User: A lysine on one strand of this target, a DUF2190 family protein, faces a cluster of aspartates on a designed nanobody (VHH).

The target sequence: MRLSDGKKIVATVPTGGFKKDVPCLLGALLVVPNFTAAAGDTAVCYTQGHFDGPIKTGDSVSFESEAAYFKNGEFTKTKPTASGDLSQPVGVFIDSGVLLTGGVLTEFVT

The starting nanobody: EVQLVESGGGVVQPGRSLRLSCAASGFTFSDSYMHWVRQAPGKGLEWIGNIDDDGDAVYNPSLKSLVTISRDDSTNTLYLQMNSLRAEDTAIYYCARGRAGRYYGGDFDGFESWGKGTLVTVSS

Here is the predicted structure of the unmutated complex.
Amino acid sequence: MRLSDGKKIVATVPTGGFKKDVPCLLGALLVVPNFTAAAGDTAVCYTQGHFDGPIKTGDSVSFESEAAYFKNGEFTKTKPTASGDLSQPVGVFIDSGVLLTGGVLTEFVT
Amino acid sequence: EVQLVESGGGVVQPGRSLRLSCAASGFTFSDSYMHWVRQAPGKGLEWIGNIDDDGDAVYNPSLKSLVTISRDDSTNTLYLQMNSLRAEDTAIYYCARGRAGRYYGGDFDGFESWGKGTLVTVSS
Repeated sequence: MRLSDGKKIVATVPTGGFKKDVPCLLGALLVVPNFTAAAGDTAVCYTQGHFDGPIKTGDSVSFESEAAYFKNGEFTKTKPTASGDLSQPVGVFIDSGVLLTGGVLTEFVT
Repeated sequence: EVQLVESGGGVVQPGRSLRLSCAASGFTFSDSYMHWVRQAPGKGLEWIGNIDDDGDAVYNPSLKSLVTISRDDSTNTLYLQMNSLRAEDTAIYYCARGRAGRYYGGDFDGFESWGKGTLVTVSS
């Protein structure tokens, strides 16, 4: 049985909370919250889509489908290297934004 | 035996500036996200911001114009510069070692280590 089309989900808000339009990790998934919400609440978030940011200030992004990484609440073209950072792409920079593809995220810096 | 020790708190007049320091030991400071959090009297904890391993800081939008976070990896020291202080900035200021992320909702259960705090009182 299909529960939804999977573009939006209702999630239990993780430690740190949700801020509207600020991407964050939900386990192995990067999500974009639809509302600001406290940890332990339930809230709607996007699992994929084309978003205008937030993009790290000072990145020189050409938006030619280059890999987009996620670090500290921002999209960046630079692969993160700090312990515990996500070291795989989450989408691509295209059409003045980030296309978030909804993949499973398992590669972290040890 | 992670230790975080804040200093630089005290009584200041409104409109003045103050720089807080946090001396860190017992972990690899240069690889860590470091956070500042405050608690005003009778209020909950409020996330001020963090700074990543590259020295890039992010801030709670409600405080962005008032604060600057910096780090010195050669001395294992985290800094909070506060400008144009107001009576409502009276609080205990904590440094903390935590994960990447933005903590607008005030839930800090995942923070790994906390300092003891330093009191800042803004009073005329």

How do the two meet?

Reply: That lysine is K71, numbering each chain sequentially rather than by an antibody scheme. It forms salt bridges with D52, D53 and D54 in the binder's CDR2 loop. In CDR1, Y33 lies against target N72 and D85, while CDR3 reaches target N72 and the region around G16. All structures and outcomes here are computed, not measured, with each effect reflecting how a model rates the predicted interface.

User: Round 1 makes two binder replacements, Y to F at position 33 and D to S at position 109. What happens?

Reply: The variant comes out behind in the prediction, so the start remains the incumbent, the best design so far. Phenylalanine lacks the hydroxyl with which Y33 hydrogen-bonds to target D85, whereas D109 in CDR3 only grazes target T15. The hydroxyl is a plausible cause, but the replacements come together and the variant has no reliable pose.

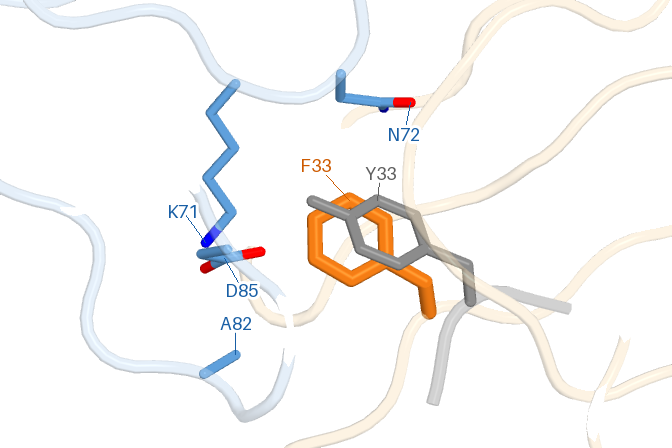
Y to F at position 33 near target K71, N72 and D85, with the old side chain gray, the new one orange and target residues blue. Each close-up shows one of several predicted models, with close polar atoms joined by dashes; the text follows the consensus of the predictions, so the two can differ.

User: What about round 2, D to W at position 53?

Reply: It is predicted to impair binding. D53 pairs with target K71 and rests against A82, though it also sits near the like-charged D85. Tryptophan removes the charge and adds a large ring system. The model cannot place this variant with confidence, so lost attraction and crowding are only inferences.

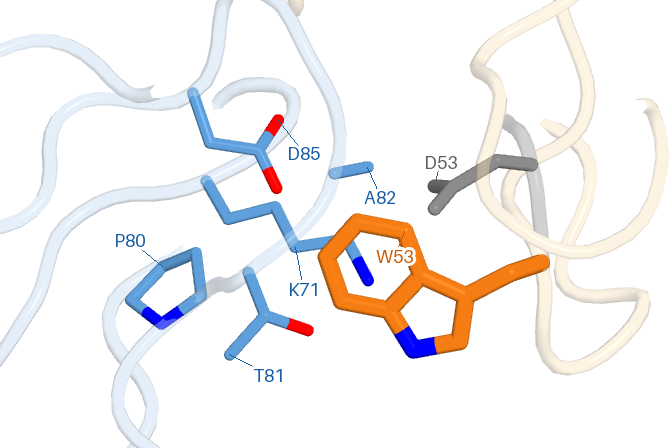
D to W at position 53, with target K71, A82 and D85.

User: Round 3 combines Y to H at position 33 with Y to D at position 104.

Reply: Predicted affinity decreases. Histidine is shorter than Y33 and may not reach target D85, while aspartate removes the CDR3 ring that lies against target K19. No dependable pose emerges, and either replacement could be responsible.

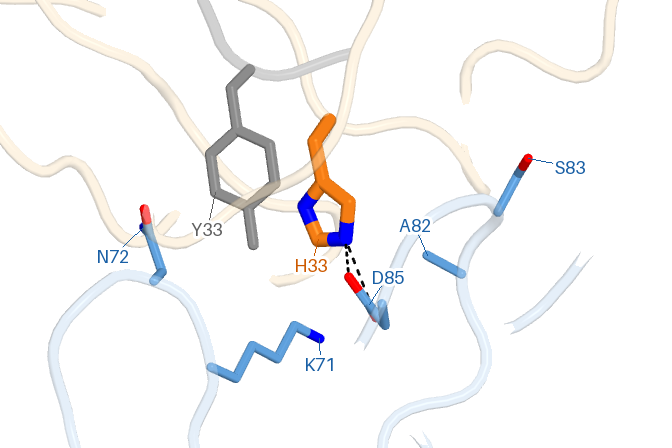
Y to H at position 33, with target K71, N72 and D85.

User: How does D to R at position 31 fare in round 4?

Reply: It comes out ahead in the prediction and becomes the incumbent. D31 in CDR1 hardly reaches target A82 and S83. R31 makes a backbone-to-backbone hydrogen bond with S83 and also bonds to the backbone of target T110. Exchanging a short acid for a long, basic side chain may help seat CDR1 against these loops.

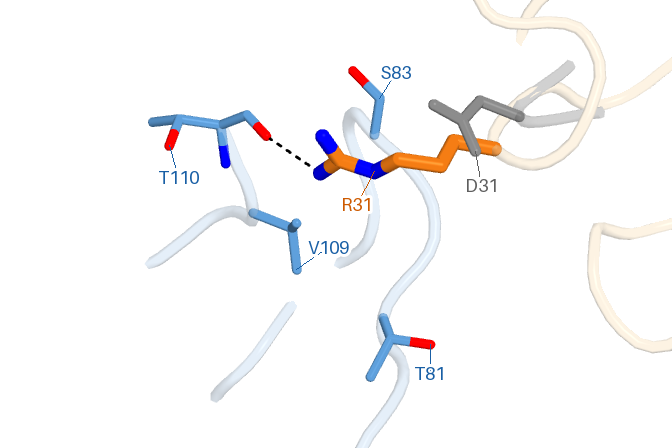
D to R at position 31, with target S83, V109 and T110.

User: Round 5 tries R to Q at position 102.

Reply: The two finish about level in the prediction, and the incumbent stays. R102 in CDR3 hydrogen-bonds to the target backbone at N72 and G73 and forms a salt bridge with E74. Glutamine only skims the surface, and binder A100 and G101 lose their contacts with N72. The contacts do not explain why this costs so little.

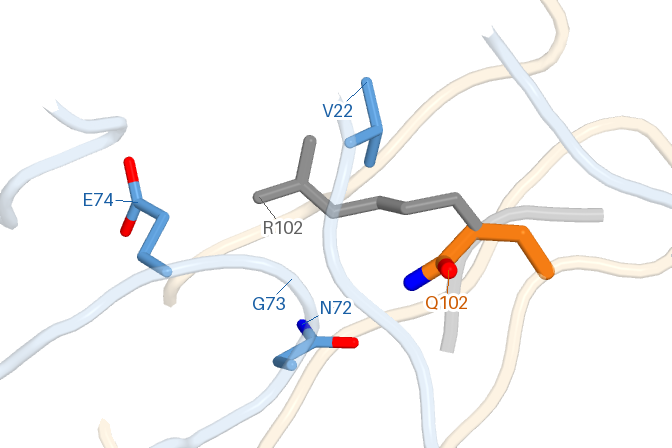
R to Q at position 102, with target N72, G73 and E74.

User: And round 6, A to G at position 100?

Reply: Predicted affinity increases, so G100 joins R31 in the incumbent. A100 in CDR3 rests against target N72, which glycine scarcely touches, but binder Y33 gains contact with target K71. Removing the methyl group frees both space and backbone angles, which may let neighboring residues settle closer.

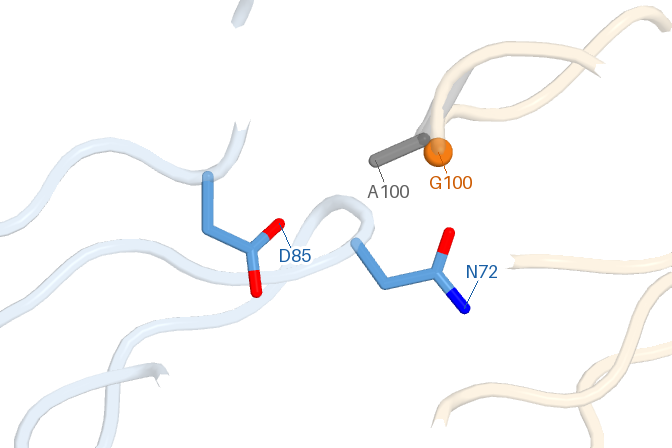
A to G at position 100, with target N72 and D85.

User: Round 7 is R to Y at position 102.

Reply: This replacement is predicted to impair binding. Tyrosine lies against target V22 and G73 but gives up arginine's hydrogen bond to N72 and salt bridge with E74. Elsewhere, target K71 loses its contact with binder Y33 and its salt bridges with D52 and D54. Since glutamine is tolerated here, the disturbance around K71 seems a likelier cause than the missing charge.

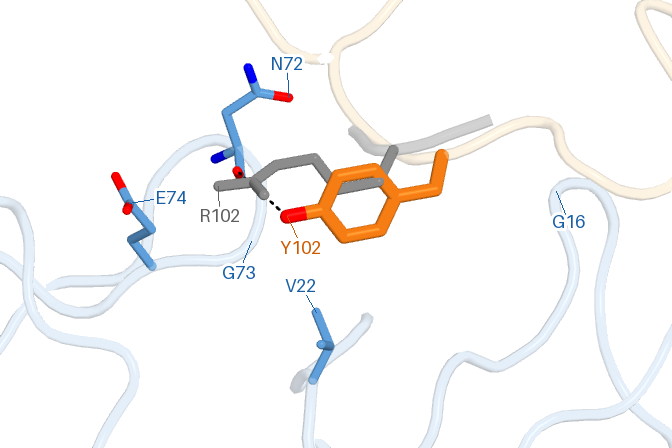
R to Y at position 102, with target V22, N72, G73 and E74.

User: Round 8 pairs Y to Q at position 33 with D to S at position 53. What follows?

Reply: The pair comes out far behind in the prediction. In the incumbent, Y33 touches target K71, N72 and A82 and bonds to D85, while D53 pairs with K71 and hydrogen-bonds to T81 and the A82 backbone. The new side chains are polar but supply neither ring nor charge. With no trustworthy pose, the two losses cannot be weighed separately.

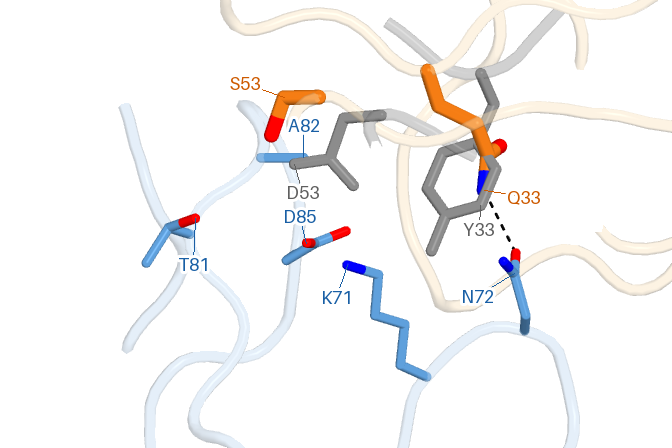
Y to Q at position 33 and D to S at position 53, with target K71, N72, A82 and D85.

User: Round 9 brings R to K at position 31 and R to Y at position 102.

Reply: Predicted affinity decreases. K31 keeps the backbone bond with target S83 but not the bond to T110. Y102 again lies against target V22 and G73, and K71 again loses its contact with binder Y33 and its salt bridge with D52. The resemblance to round 7 suggests the tyrosine is enough to explain the drop.

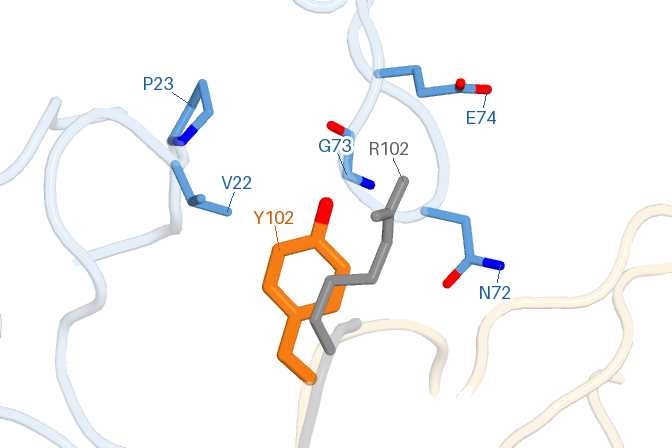
R to Y at position 102, with target V22, P23, G73 and E74.

User: What of round 10, N to L at position 50 with D to R at position 53?

Reply: Together they are predicted to impair binding severely. Leucine's side chain cannot reproduce the hydrogen bond from N50 in CDR2 to target N72, and arginine puts a positive charge where D53 pairs with target K71. Both could hurt, though the model finds no convincing arrangement to inspect.

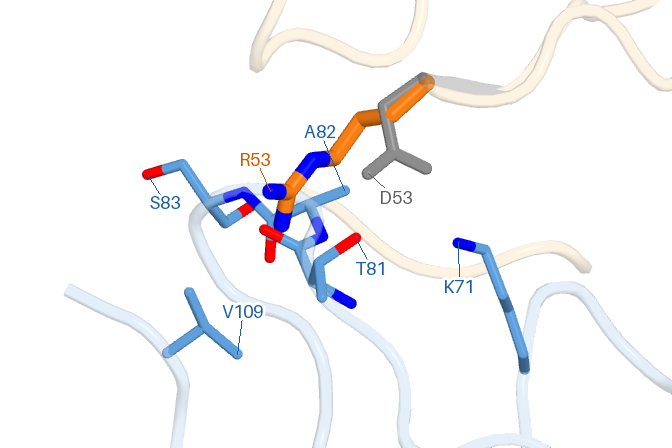
D to R at position 53, laid onto the earlier design's pose, with target K71, T81 and A82.

User: Round 11 makes a single replacement, D to T at position 52.

Reply: It comes out behind in the prediction. Threonine still touches target K71 and also reaches N72, but it cannot form the salt bridge D52 makes with K71. Neighboring binder D53 also loses its hydrogen bonds to target T81 and A82, so the branched, neutral residue may shift how CDR2 sits.

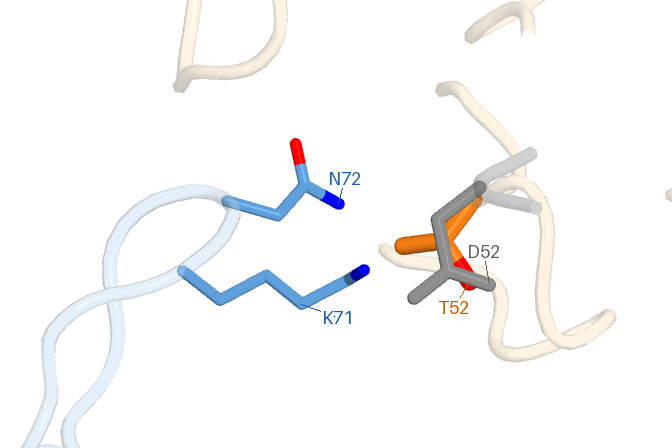
D to T at position 52, with target K71 and N72.

User: And Y to L at position 33 in round 12?

Reply: Predicted affinity decreases sharply, and the variant cannot be placed reliably. Leucine is hydrophobic, but it lacks the flat ring that fits among target K71, N72, A82 and D85, and the hydroxyl that bonds to D85. This replacement stands alone, so it ties a large predicted loss directly to position 33.

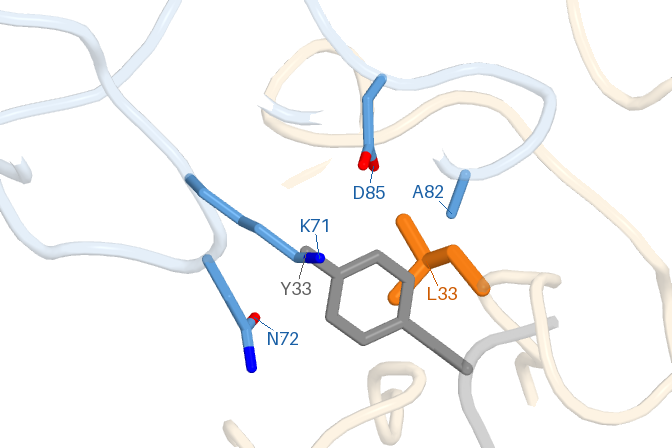
Y to L at position 33, with target K71, N72, A82 and D85.

User: Round 13 takes R to K at position 31 by itself.

Reply: Predicted affinity is essentially unchanged, and the incumbent keeps R31. Lysine preserves the backbone bond with target S83 and loses the one to T110, which therefore looks dispensable. The gain in round 4 may come from what both share: length, positive charge or simply the absence of aspartate.

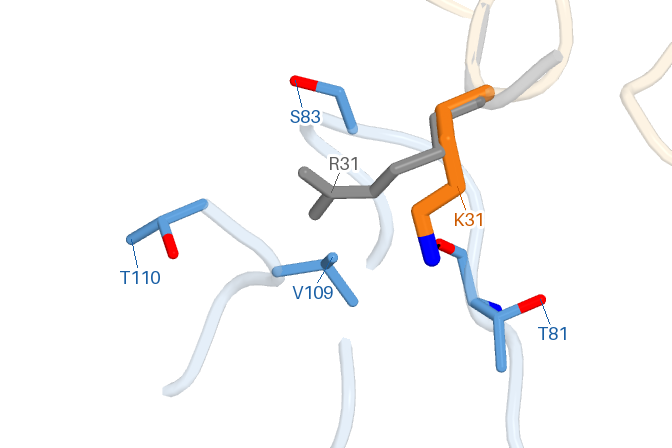
R to K at position 31, with target S83 and T110.

User: Round 14 joins S to Y at position 32 with R to K at position 99. How does it compare?

Reply: The pair is predicted to improve binding, and both replacements enter the incumbent. S32 in CDR1 has no consistent target contact, and R99 in CDR3 only brushes target L25, G84 and F108. Now Y32 lies against target S83, and K99 against S83 and G84. Fuller coverage of that loop may explain the gain, though this round credits neither replacement alone.

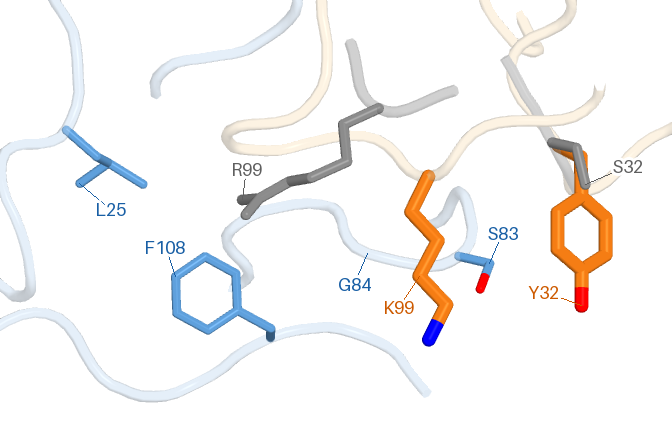
S to Y at position 32 and R to K at position 99, with target L25, S83, G84 and F108.

User: Round 15 has D to Y at position 53 and G to H at position 100.

Reply: This variant comes out far behind in the prediction, with no settled pose. Tyrosine removes the salt bridge between D53 and target K71. Histidine adds bulk at G100, whose backbone now hydrogen-bonds to that of target S83. Either ring might obstruct a close approach.

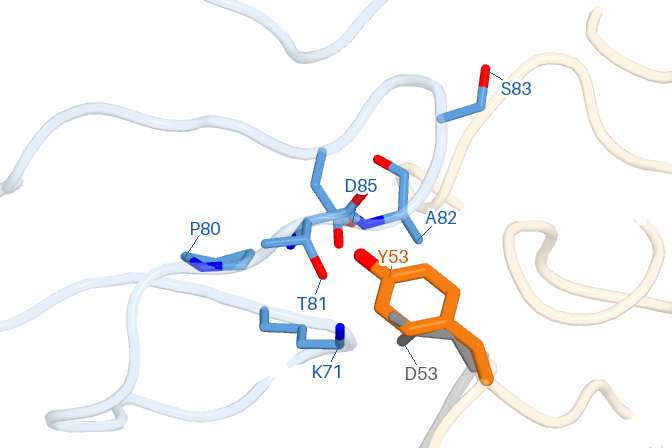
D to Y at position 53, laid onto the earlier design's pose, with target K71, A82 and D85.

User: What happens in round 16, with D to L at position 52 and V to R at position 58?

Reply: Predicted affinity decreases. Leucine touches target N72 as well as K71. In the same loop, V58 barely reaches N72, whereas R58 bonds to its backbone and forms a salt bridge with target E74. However, binder N50 loses its hydrogen bond to N72. The new contacts may not make up for losing that bond and the aspartate.

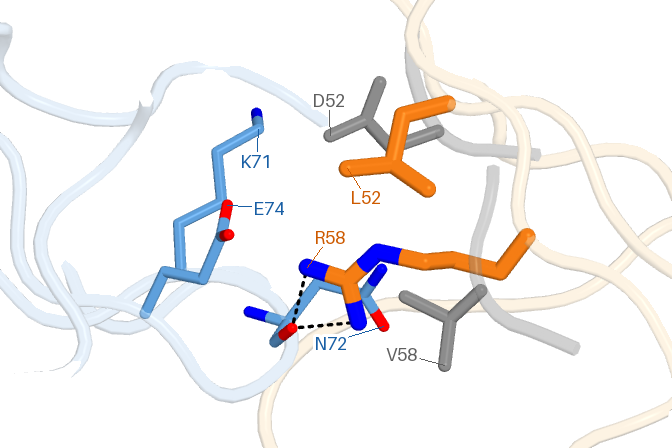
D to L at position 52 and V to R at position 58, with target K71, N72 and E74.

User: Round 17 is D to Q at position 52.

Reply: Glutamine comes out behind in the prediction. It keeps contact with target K71 and adds N72, and binder Y33 gains a hydrogen bond to K71, so the contacts do not explain the loss. D52 has no salt bridge in this incumbent, but every variant lacking it trails, suggesting that a small acid near K71 is still useful.

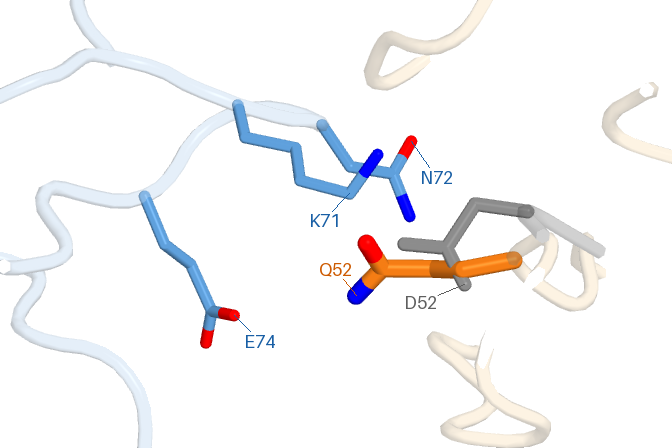
D to Q at position 52, with target K71, N72 and E74.

User: And round 18, K to S at position 99?

Reply: The prediction shows no clear change, so K99 stays. Serine is short and makes no lasting target contact, giving up lysine's contacts with S83 and G84. These seem to matter little, hinting that the gain in round 14 comes from Y32 or from removing arginine.

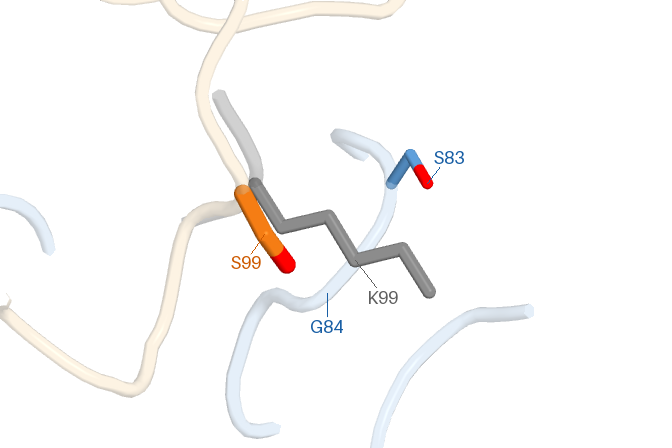
K to S at position 99, with target S83 and G84.

User: Which design is best overall?

Reply: The incumbent from round 14, which carries D to R at position 31, S to Y at position 32, R to K at position 99 and A to G at position 100. It comes out far ahead of the start in the prediction, with moderate confidence in its modelled interface.

Its sequence: EVQLVESGGGVVQPGRSLRLSCAASGFTFSRYYMHWVRQAPGKGLEWIGNIDDDGDAVYNPSLKSLVTISRDDSTNTLYLQMNSLRAEDTAIYYCARGKGGRYYGGDFDGFESWGKGTLVTVSS

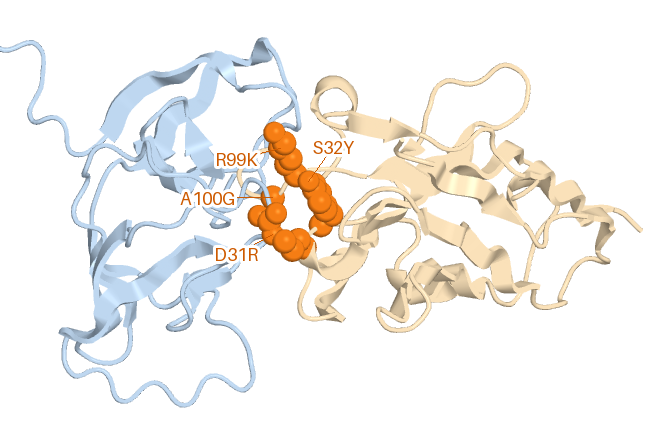
The whole final complex, with the target pale blue, the binder pale orange and side chains that differ from the start as orange spheres.

User: What does this target want from a binder?

Reply: The predictions favor tyrosine at binder position 33, lying against target N72 and A82 and bonding to D85, and aspartates at 52 and 53 beside target K71. Binder D54 and D56 add salt bridges to target lysines and N50 bonds to N72, though none of these is varied alone. Along the target's S83 loop, the predictions favor arginine or lysine at 31, glycine at 100 and possibly tyrosine at 32.

Position 99 tolerates serine, and 102 tolerates glutamine but fares worse with tyrosine. The predictions argue against replacing Y33, neutralizing position 52, or putting bulky or positive residues at 53. Extra contacts nearby do not reliably compensate for disturbing the residues around target K71 and N72.